# Reading mutations in a nanobody against a DUF2442 protein

Target, a DUF2442 domain-containing protein from Hyphomicrobiales: MKKLPRVATAEPVIHGVLKLIFLDGYEGVIDLRPLIARGKVFTWLQDPENFSGVRVDEYGHSISWTDESGYTLDFGADSLRRDCERQAEIHKLMVG

Starting nanobody: EVQLVESGGRLVRTGGSLRLSCAASGDTSGIDSMGWFRQAPGKEREVVAEILFDLGPKWHADFVKGRFTISRDNAKNTVYLQMNSLKPEDTAVYYCAAAGDSLTGDDVDHWGQGTQVTVSS

In silico complex, binder last:
């Protein structure tokens, strides 16, 4: 059975980029700037103050933002972990 | 050709729950998001929830906050809408939608036929 990751902290490093620490101690960086640049549901996150309002679910299953109108955008911890690991693997291939 | 087939709409009582399903078939290679809209009689069609395939972010409208949850089964190209604590105001035809980008505005590329949800007092 695949172990489900859980997020412990999510902290903006720069606008659109988060440092994530998972409950198992894994640390990764995820770059959300390409998604934010698409606009649409991400348009309000183009403001750095709005982006800095990220919250981690009480049990670490997701991170989320809620806009002024109460609309909620969230990312699952499993998808976040997978992307962090994919970025790290790509870096190893480019260096090697 | 992409075809979206909804199921699960029915009559339920206030406070009840429903799960809607939407299966996508055909050439789905150009789809990057799926979601749900609803249209009540005499009202404009409005977005309820969206899931984007890249990283899987979910977007929920304020009026369903905490009550509805969108999810996706990647292996089956199927999205679901779990609807809890239903109210008479939720009565509408619910449409599955898909796009190669976000579902906002007039960017929807494919629509389902709709499934009726009726919430009785």
């Amino acid at each position: 059975m695949k172990k489900l990751p859980r997020v412990a902290t999510a902290e903006p490093v720069i606008h659109g980029v988060l440092k994530l620490i998972f409950l198992d101690g894994y640390e990764g960086v995820i770059d959300l700037r390409p998604l934010i640049a698409r606009g649409k549901v991400f348009t309000w996150l183009q403001d750095p103050e709005n982006f800095s309002g990220v919250r981690v679910d009480e049990y670490g299953h997701s991170i989320s933002w809620t806009d002024e109108s109460g609309y909620t955008l969230d990312f699952g911890a499993d998808s976040l972990r997978r992307d962090c690991e994919r970025q790290a693997e790509i870096h190893k291939l480019m260096v090697g | 050709e992409v075809q979206l087939v909804e199921s699960g709409g029915r009559l339920v009582r206030t406070g009840g729950s429903l799960r809607l399903s939407c299966a996508a078939s055909g050439d789905t290679s150009g789809i990057d998001s799926m979601g749900w809209f609803r249209q009540a009689p005499g009202k404009e069609r409005e977005v309820v929830a969206e899931i984007l395939f890249d990283l899987g972010p979910k977007w929920h409208a304020d009026f369903v906050k905490g009550r509805f949850t969108i999810s996706r089964d990647n292996a089956k190209n199927t999205v679901y809408l779990q609807m809890n604590s239903l109210k008479p105001e939720d009565t509408a035809v619910y449409y599955c939608a898909a796009a190669g980008d976000s579902l906002t505005g007039d960017d929807v590329d494919h629509w389902g036929q709709g499934t009726q949800v009726t919430v009785s007092s």

The target site combines helix residues (including Leu35, Arg38, Phe42 and Asp83), loop residues Lys40 and Val41, and a strand from Gly70 to Phe75. The nanobody meets it through CDR2 and the adjoining framework, with further contacts from CDR1 and CDR3.

Numbering is sequential along each chain, not by antibody convention, and all mutations are in the binder. Every structure and outcome here is a computer prediction, not a measurement. The starting nanobody is the first running best.

## 1. p.Leu52Trp and p.Pro57Tyr

How does CDR2 take two aromatic substitutions?

Prediction: The candidate ranks far lower than the running best. Leu52 lay against target Phe42 and Pro57 against target Phe75; the mutant cannot be placed reliably. The rings may crowd this patch, though neither mutation can be blamed alone.

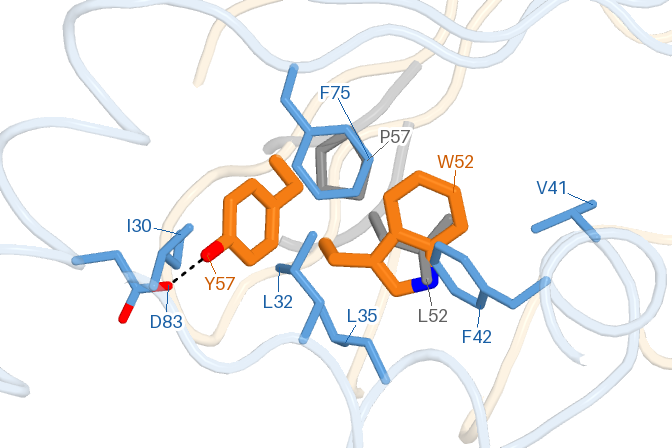
p.Leu52Trp and p.Pro57Tyr near target Phe42 and Phe75, with old side chains gray, new ones orange and target residues blue. Only one of the repeated predictions is pictured each time, with dashes for its possible hydrogen bonds; only those that persist from model to model count as bonds in the text.

## 2. p.Asp107Gly

What follows from removing this CDR3 side chain?

Prediction: The mutation is predicted to be deleterious. Asp107 formed a salt bridge with target Lys40. Glycine cannot, which may explain why the pose becomes uncertain.

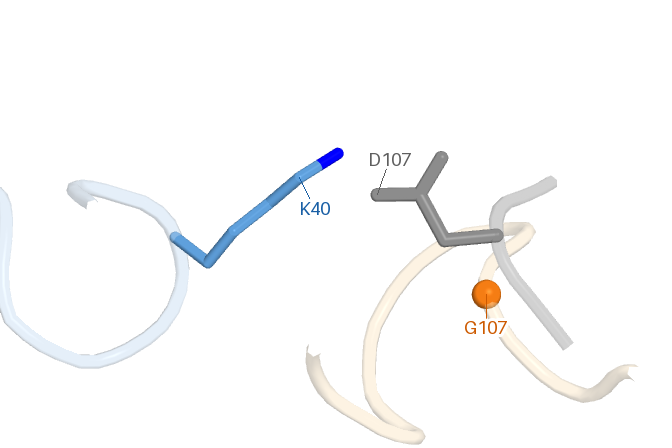
p.Asp107Gly beside target Lys40.

## 3. p.Lys58Asn

How does a shorter, neutral residue fare in CDR2?

Prediction: It scores far below the running best, without a dependable pose. Lys58 hydrogen-bonded to target Asp74, backbone to backbone. Asparagine could do likewise, so that contact does not explain the drop.

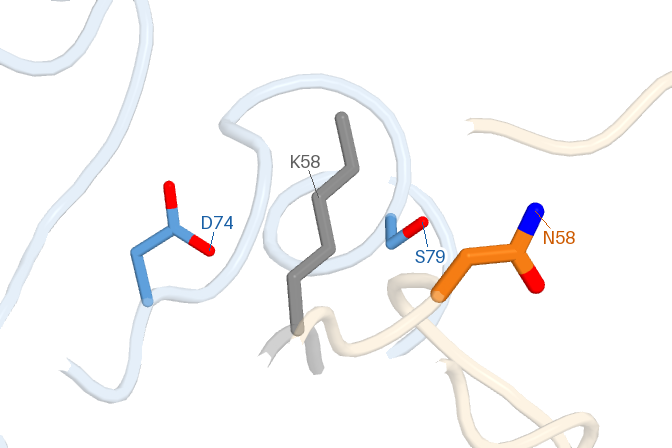
p.Lys58Asn overlaid on the earlier pose, with target Asp74 and Ser79.

## 4. p.Thr104Glu

What does another acid do in CDR3?

Prediction: The candidate ranks lower. Thr104 rested against target Lys40. Glutamate could in principle pair with lysine, but no clear binding mode emerges; perhaps this position prefers a compact residue.

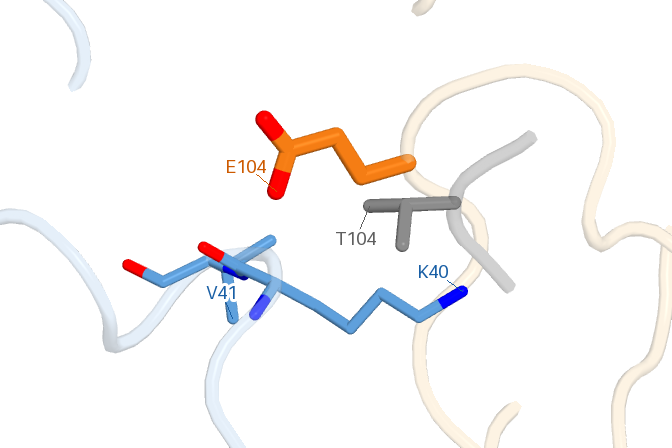
p.Thr104Glu near target Lys40 and Val41.

## 5. p.Pro57Asp

What if the CDR2 proline becomes aspartate?

Prediction: This is predicted to be strongly deleterious, and the pose is unresolved. Proline's ring met target Phe75. Aspartate probably suits that nonpolar surface poorly, and it restrains the backbone less.

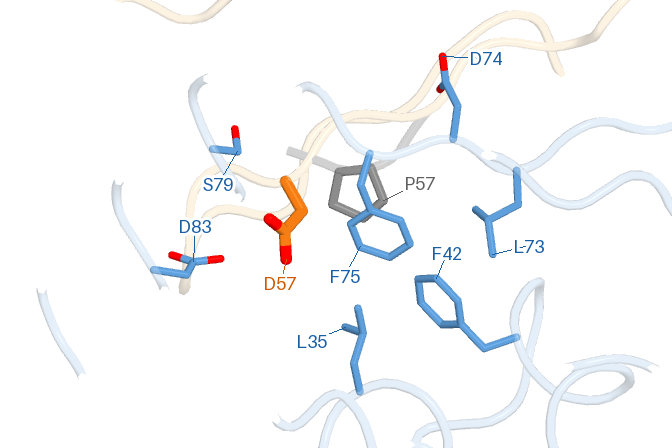
p.Pro57Asp among target Phe42, Asp74 and Phe75.

## 6. p.Thr104Tyr

How does tyrosine compare with threonine in CDR3?

Prediction: It scores below the running best. Threonine's contact with target Lys40 gives way to an uncertain placement. Both larger replacements lose ground, suggesting limited room.

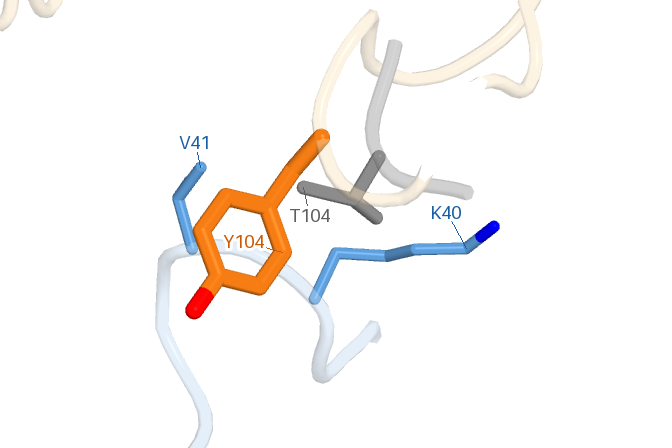
p.Thr104Tyr beside target Lys40 and Val41.

## 7. p.Leu55Gly

What happens when this CDR2 leucine becomes glycine?

Prediction: The candidate ranks far lower. Leu55 nestled against target Ile30, Leu35, Phe75 and Asp83. Glycine likely leaves that surface uncovered and the loop looser, and no convincing complex forms.

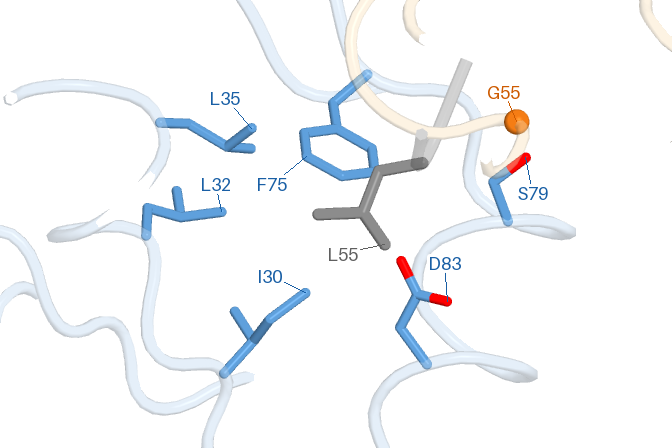
p.Leu55Gly with target Ile30, Leu35, Phe75 and Asp83.

## 8. p.Asp101Glu

What does lengthening this CDR3 acid do?

Prediction: It is predicted to be deleterious. Asp101 paired with target Arg38, whereas the mutant has no reliable pose. Charge is unchanged, so reach or loop geometry may be responsible.

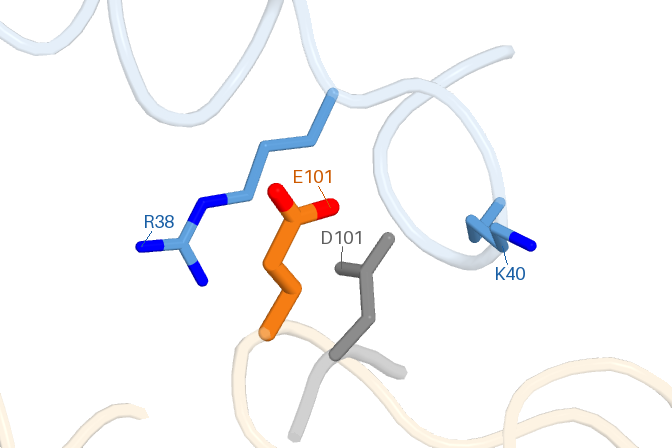
p.Asp101Glu near target Arg38 and Lys40.

## 9. p.Asp32Lys and p.Asp54Ile

How do a CDR1 charge reversal and a nonpolar CDR2 substitution combine?

Prediction: Together they score below the running best. Asp32 formed a salt bridge with target Arg38, and Asp54 touched target Leu35; the new contacts are uncertain. Lysine may repel the arginine, but the effects cannot be separated.

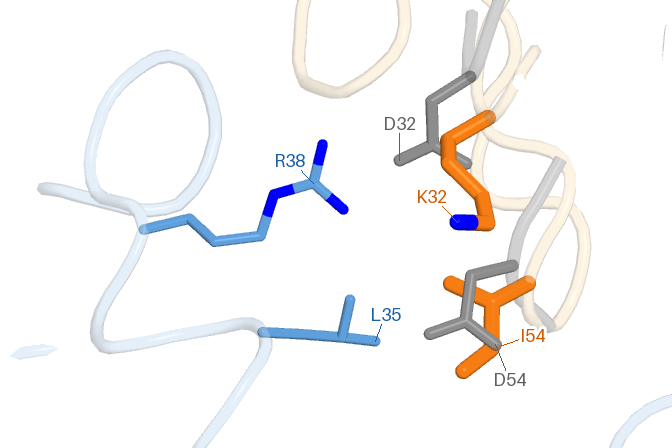
p.Asp32Lys and p.Asp54Ile with target Leu35 and Arg38.

## 10. p.Asp32Asn and p.Lys58Asn

What about asparagines in both CDR1 and CDR2?

Prediction: The pair ranks far lower, with no trustworthy pose. The original residues bonded to target Arg38 and Asp74, respectively. Since p.Lys58Asn alone caused a large drop, the cost of neutralizing Asp32 is unknown.

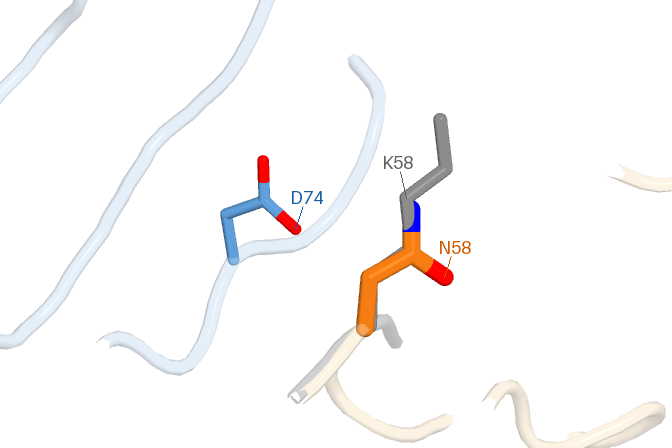
p.Lys58Asn superimposed on the earlier pose, beside target Asp74.

## 11. p.Asp101Tyr

How does an aromatic ring fare in place of this CDR3 acid?

Prediction: It ranks lower. Tyrosine cannot reproduce the salt bridge to target Arg38, and its placement is unclear. With glutamate also disfavored, a short side chain may matter here.

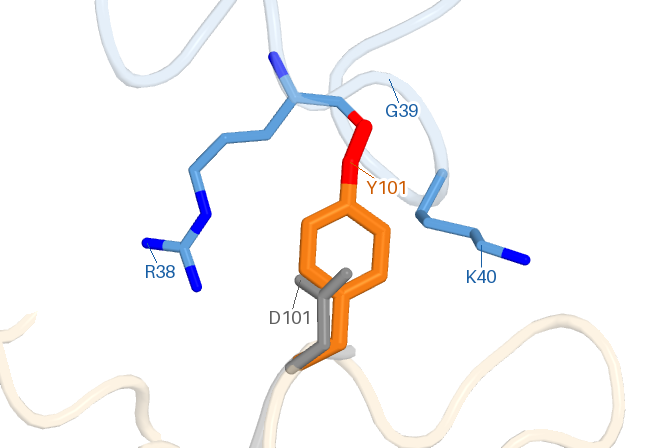
p.Asp101Tyr near target Arg38, Gly39 and Lys40.

## 12. p.Pro57His

What does histidine do at this CDR2 position?

Prediction: The candidate scores far below the running best. Proline's packing against target Phe75 yields to an undefined arrangement, again suggesting that its compact, rigid ring matters.

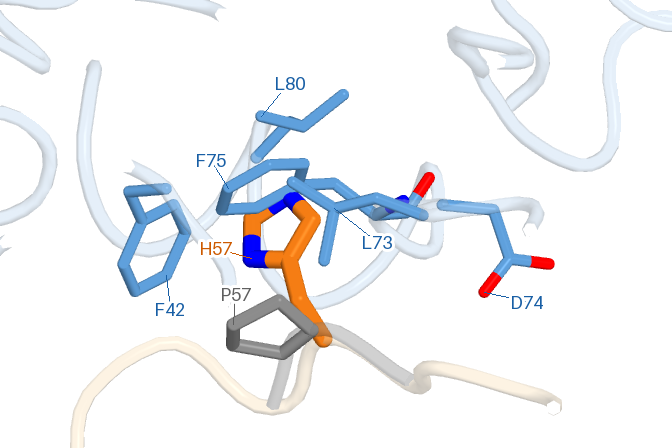
p.Pro57His overlaid on the earlier pose, with target Phe42, Leu73 and Phe75.

## 13. p.Leu52Glu and p.Asp101Thr

What if CDR2 gains an acid while CDR3 gives one up?

Prediction: The combination is predicted to be strongly deleterious. Leu52 contacted target Phe42 and Asp101 target Arg38; the mutant has no settled pose. Charge against an aromatic face is plausibly costly, but either mutation could contribute.

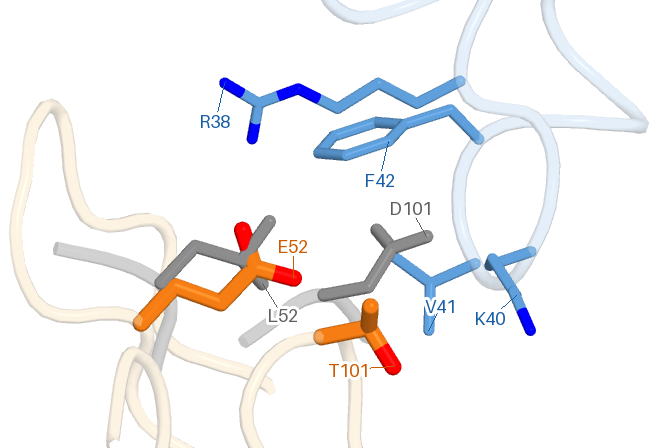
p.Leu52Glu and p.Asp101Thr with target Arg38 and Phe42.

## 14. p.Leu52Val

How does a smaller hydrophobic residue compare here in CDR2?

Prediction: It ranks higher and becomes the running best. Valine keeps the contact with target Phe42, perhaps fitting more comfortably. Binder Asp101 loses its salt bridge to target Arg38, so that pairing appears dispensable here.

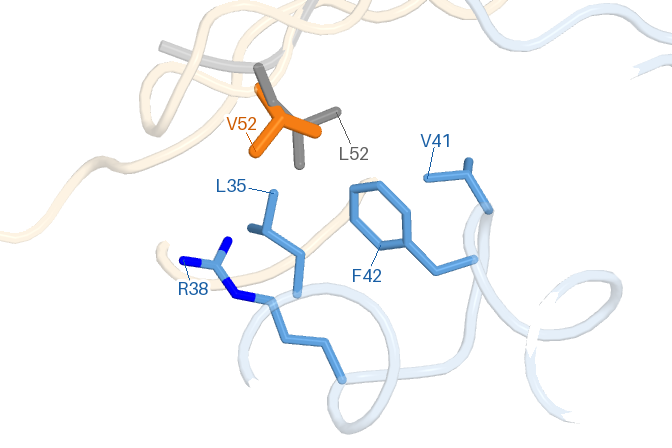
p.Leu52Val near target Arg38, Val41 and Phe42.

## 15. p.Trp59Tyr

With Val52 in place, what does swapping this CDR2 aromatic do?

Prediction: The mutation is predicted to be beneficial and is carried forward. Like tryptophan, tyrosine lies against target Val41, Tyr71 and Leu73. The unchanged partners leave the gain unexplained, though the smaller ring may fit better.

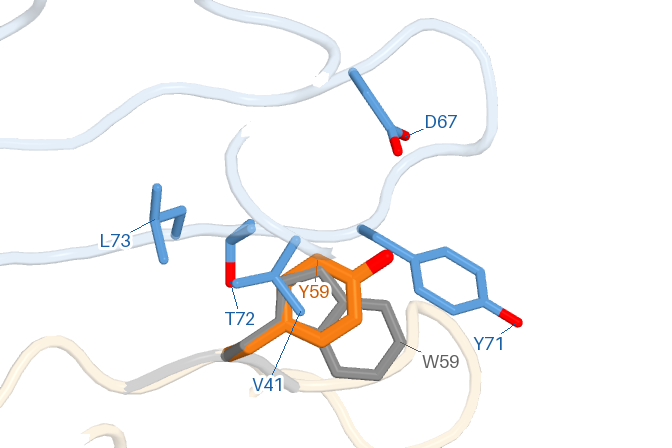
p.Trp59Tyr among target Val41, Tyr71 and Leu73.

## 16. p.Gly56Asp and p.Asp106Gly

What if a CDR2 glycine and a CDR3 aspartate trade identities?

Prediction: The candidate scores above the running best, and both mutations are kept. Gly56 grazed target Asp74; Asp56 also grazes target Ser79. Asp106 had no consistent partner, while Gly106 brushes target Lys40.

Elsewhere, binder Asp101 replaces Asp107 in the salt bridge to target Lys40, and binder Thr104 gains contact with target Val41. A CDR3 rearrangement may underlie the gain, but neither mutation can be credited alone.

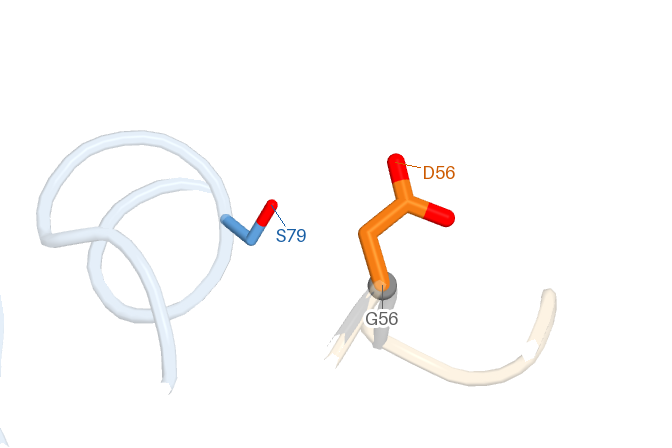
p.Gly56Asp beside target Ser79.

## 17. p.Pro57Arg

How does arginine fare in the updated CDR2?

Prediction: It ranks far lower and is not kept. Pro57 sat against target Phe42 and Phe75, while the mutant cannot be positioned with confidence. Like the other replacements, arginine probably lacks the shape and rigidity this spot favors.

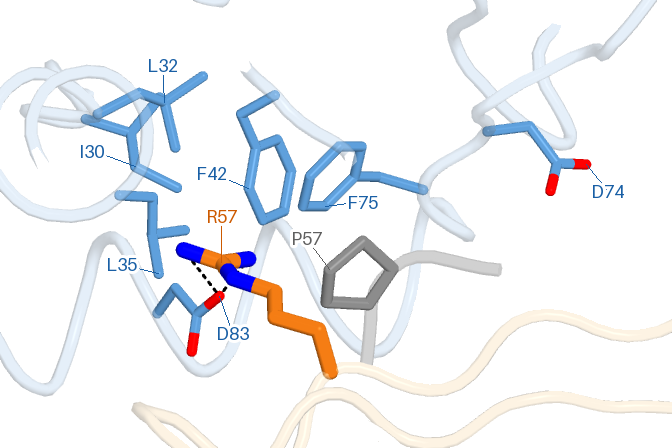
p.Pro57Arg near target Phe42, Phe75 and Asp83.

## What this target wants from a binder

Candidate 16 is the overall best: EVQLVESGGRLVRTGGSLRLSCAASGDTSGIDSMGWFRQAPGKEREVVAEIVFDLDPKYHADFVKGRFTISRDNAKNTVYLQMNSLKPEDTAVYYCAAAGDSLTGGDVDHWGQGTQVTVSS

It carries p.Leu52Val, p.Gly56Asp, p.Trp59Tyr and p.Asp106Gly and ranks far higher than the start. Its interface is predicted with moderate confidence.

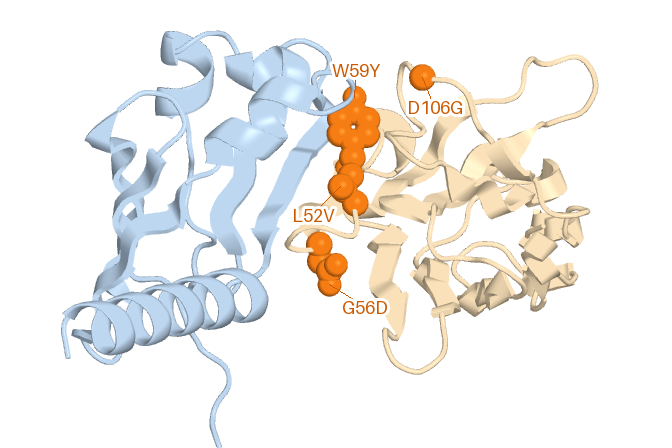
The final complex, target pale blue and binder pale orange, with side chains that differ from the start as orange spheres.

The predictions favor a closely fitted, hydrophobic CDR2: compact Val52 against target Phe42, Leu55 against target Leu35 and Phe75, rigid Pro57 against both phenylalanines, and aromatic Tyr59 over target Val41, Tyr71 and Leu73. Binder Lys58 and His60 make backbone hydrogen bonds to target Asp74 and Thr72, with lysine preferred to asparagine at 58.

Around this core, they favor short acids, binder Asp32 and Asp101, facing the basic patch of target Arg38 and Lys40, and a small residue at binder position 104. They argue against replacing Pro57, stripping Leu55 of its side chain, or enlarging residues 101 and 104. Bulk or charge at 52 and positive charge at 32 also look unfavorable, although that evidence comes only from paired mutations.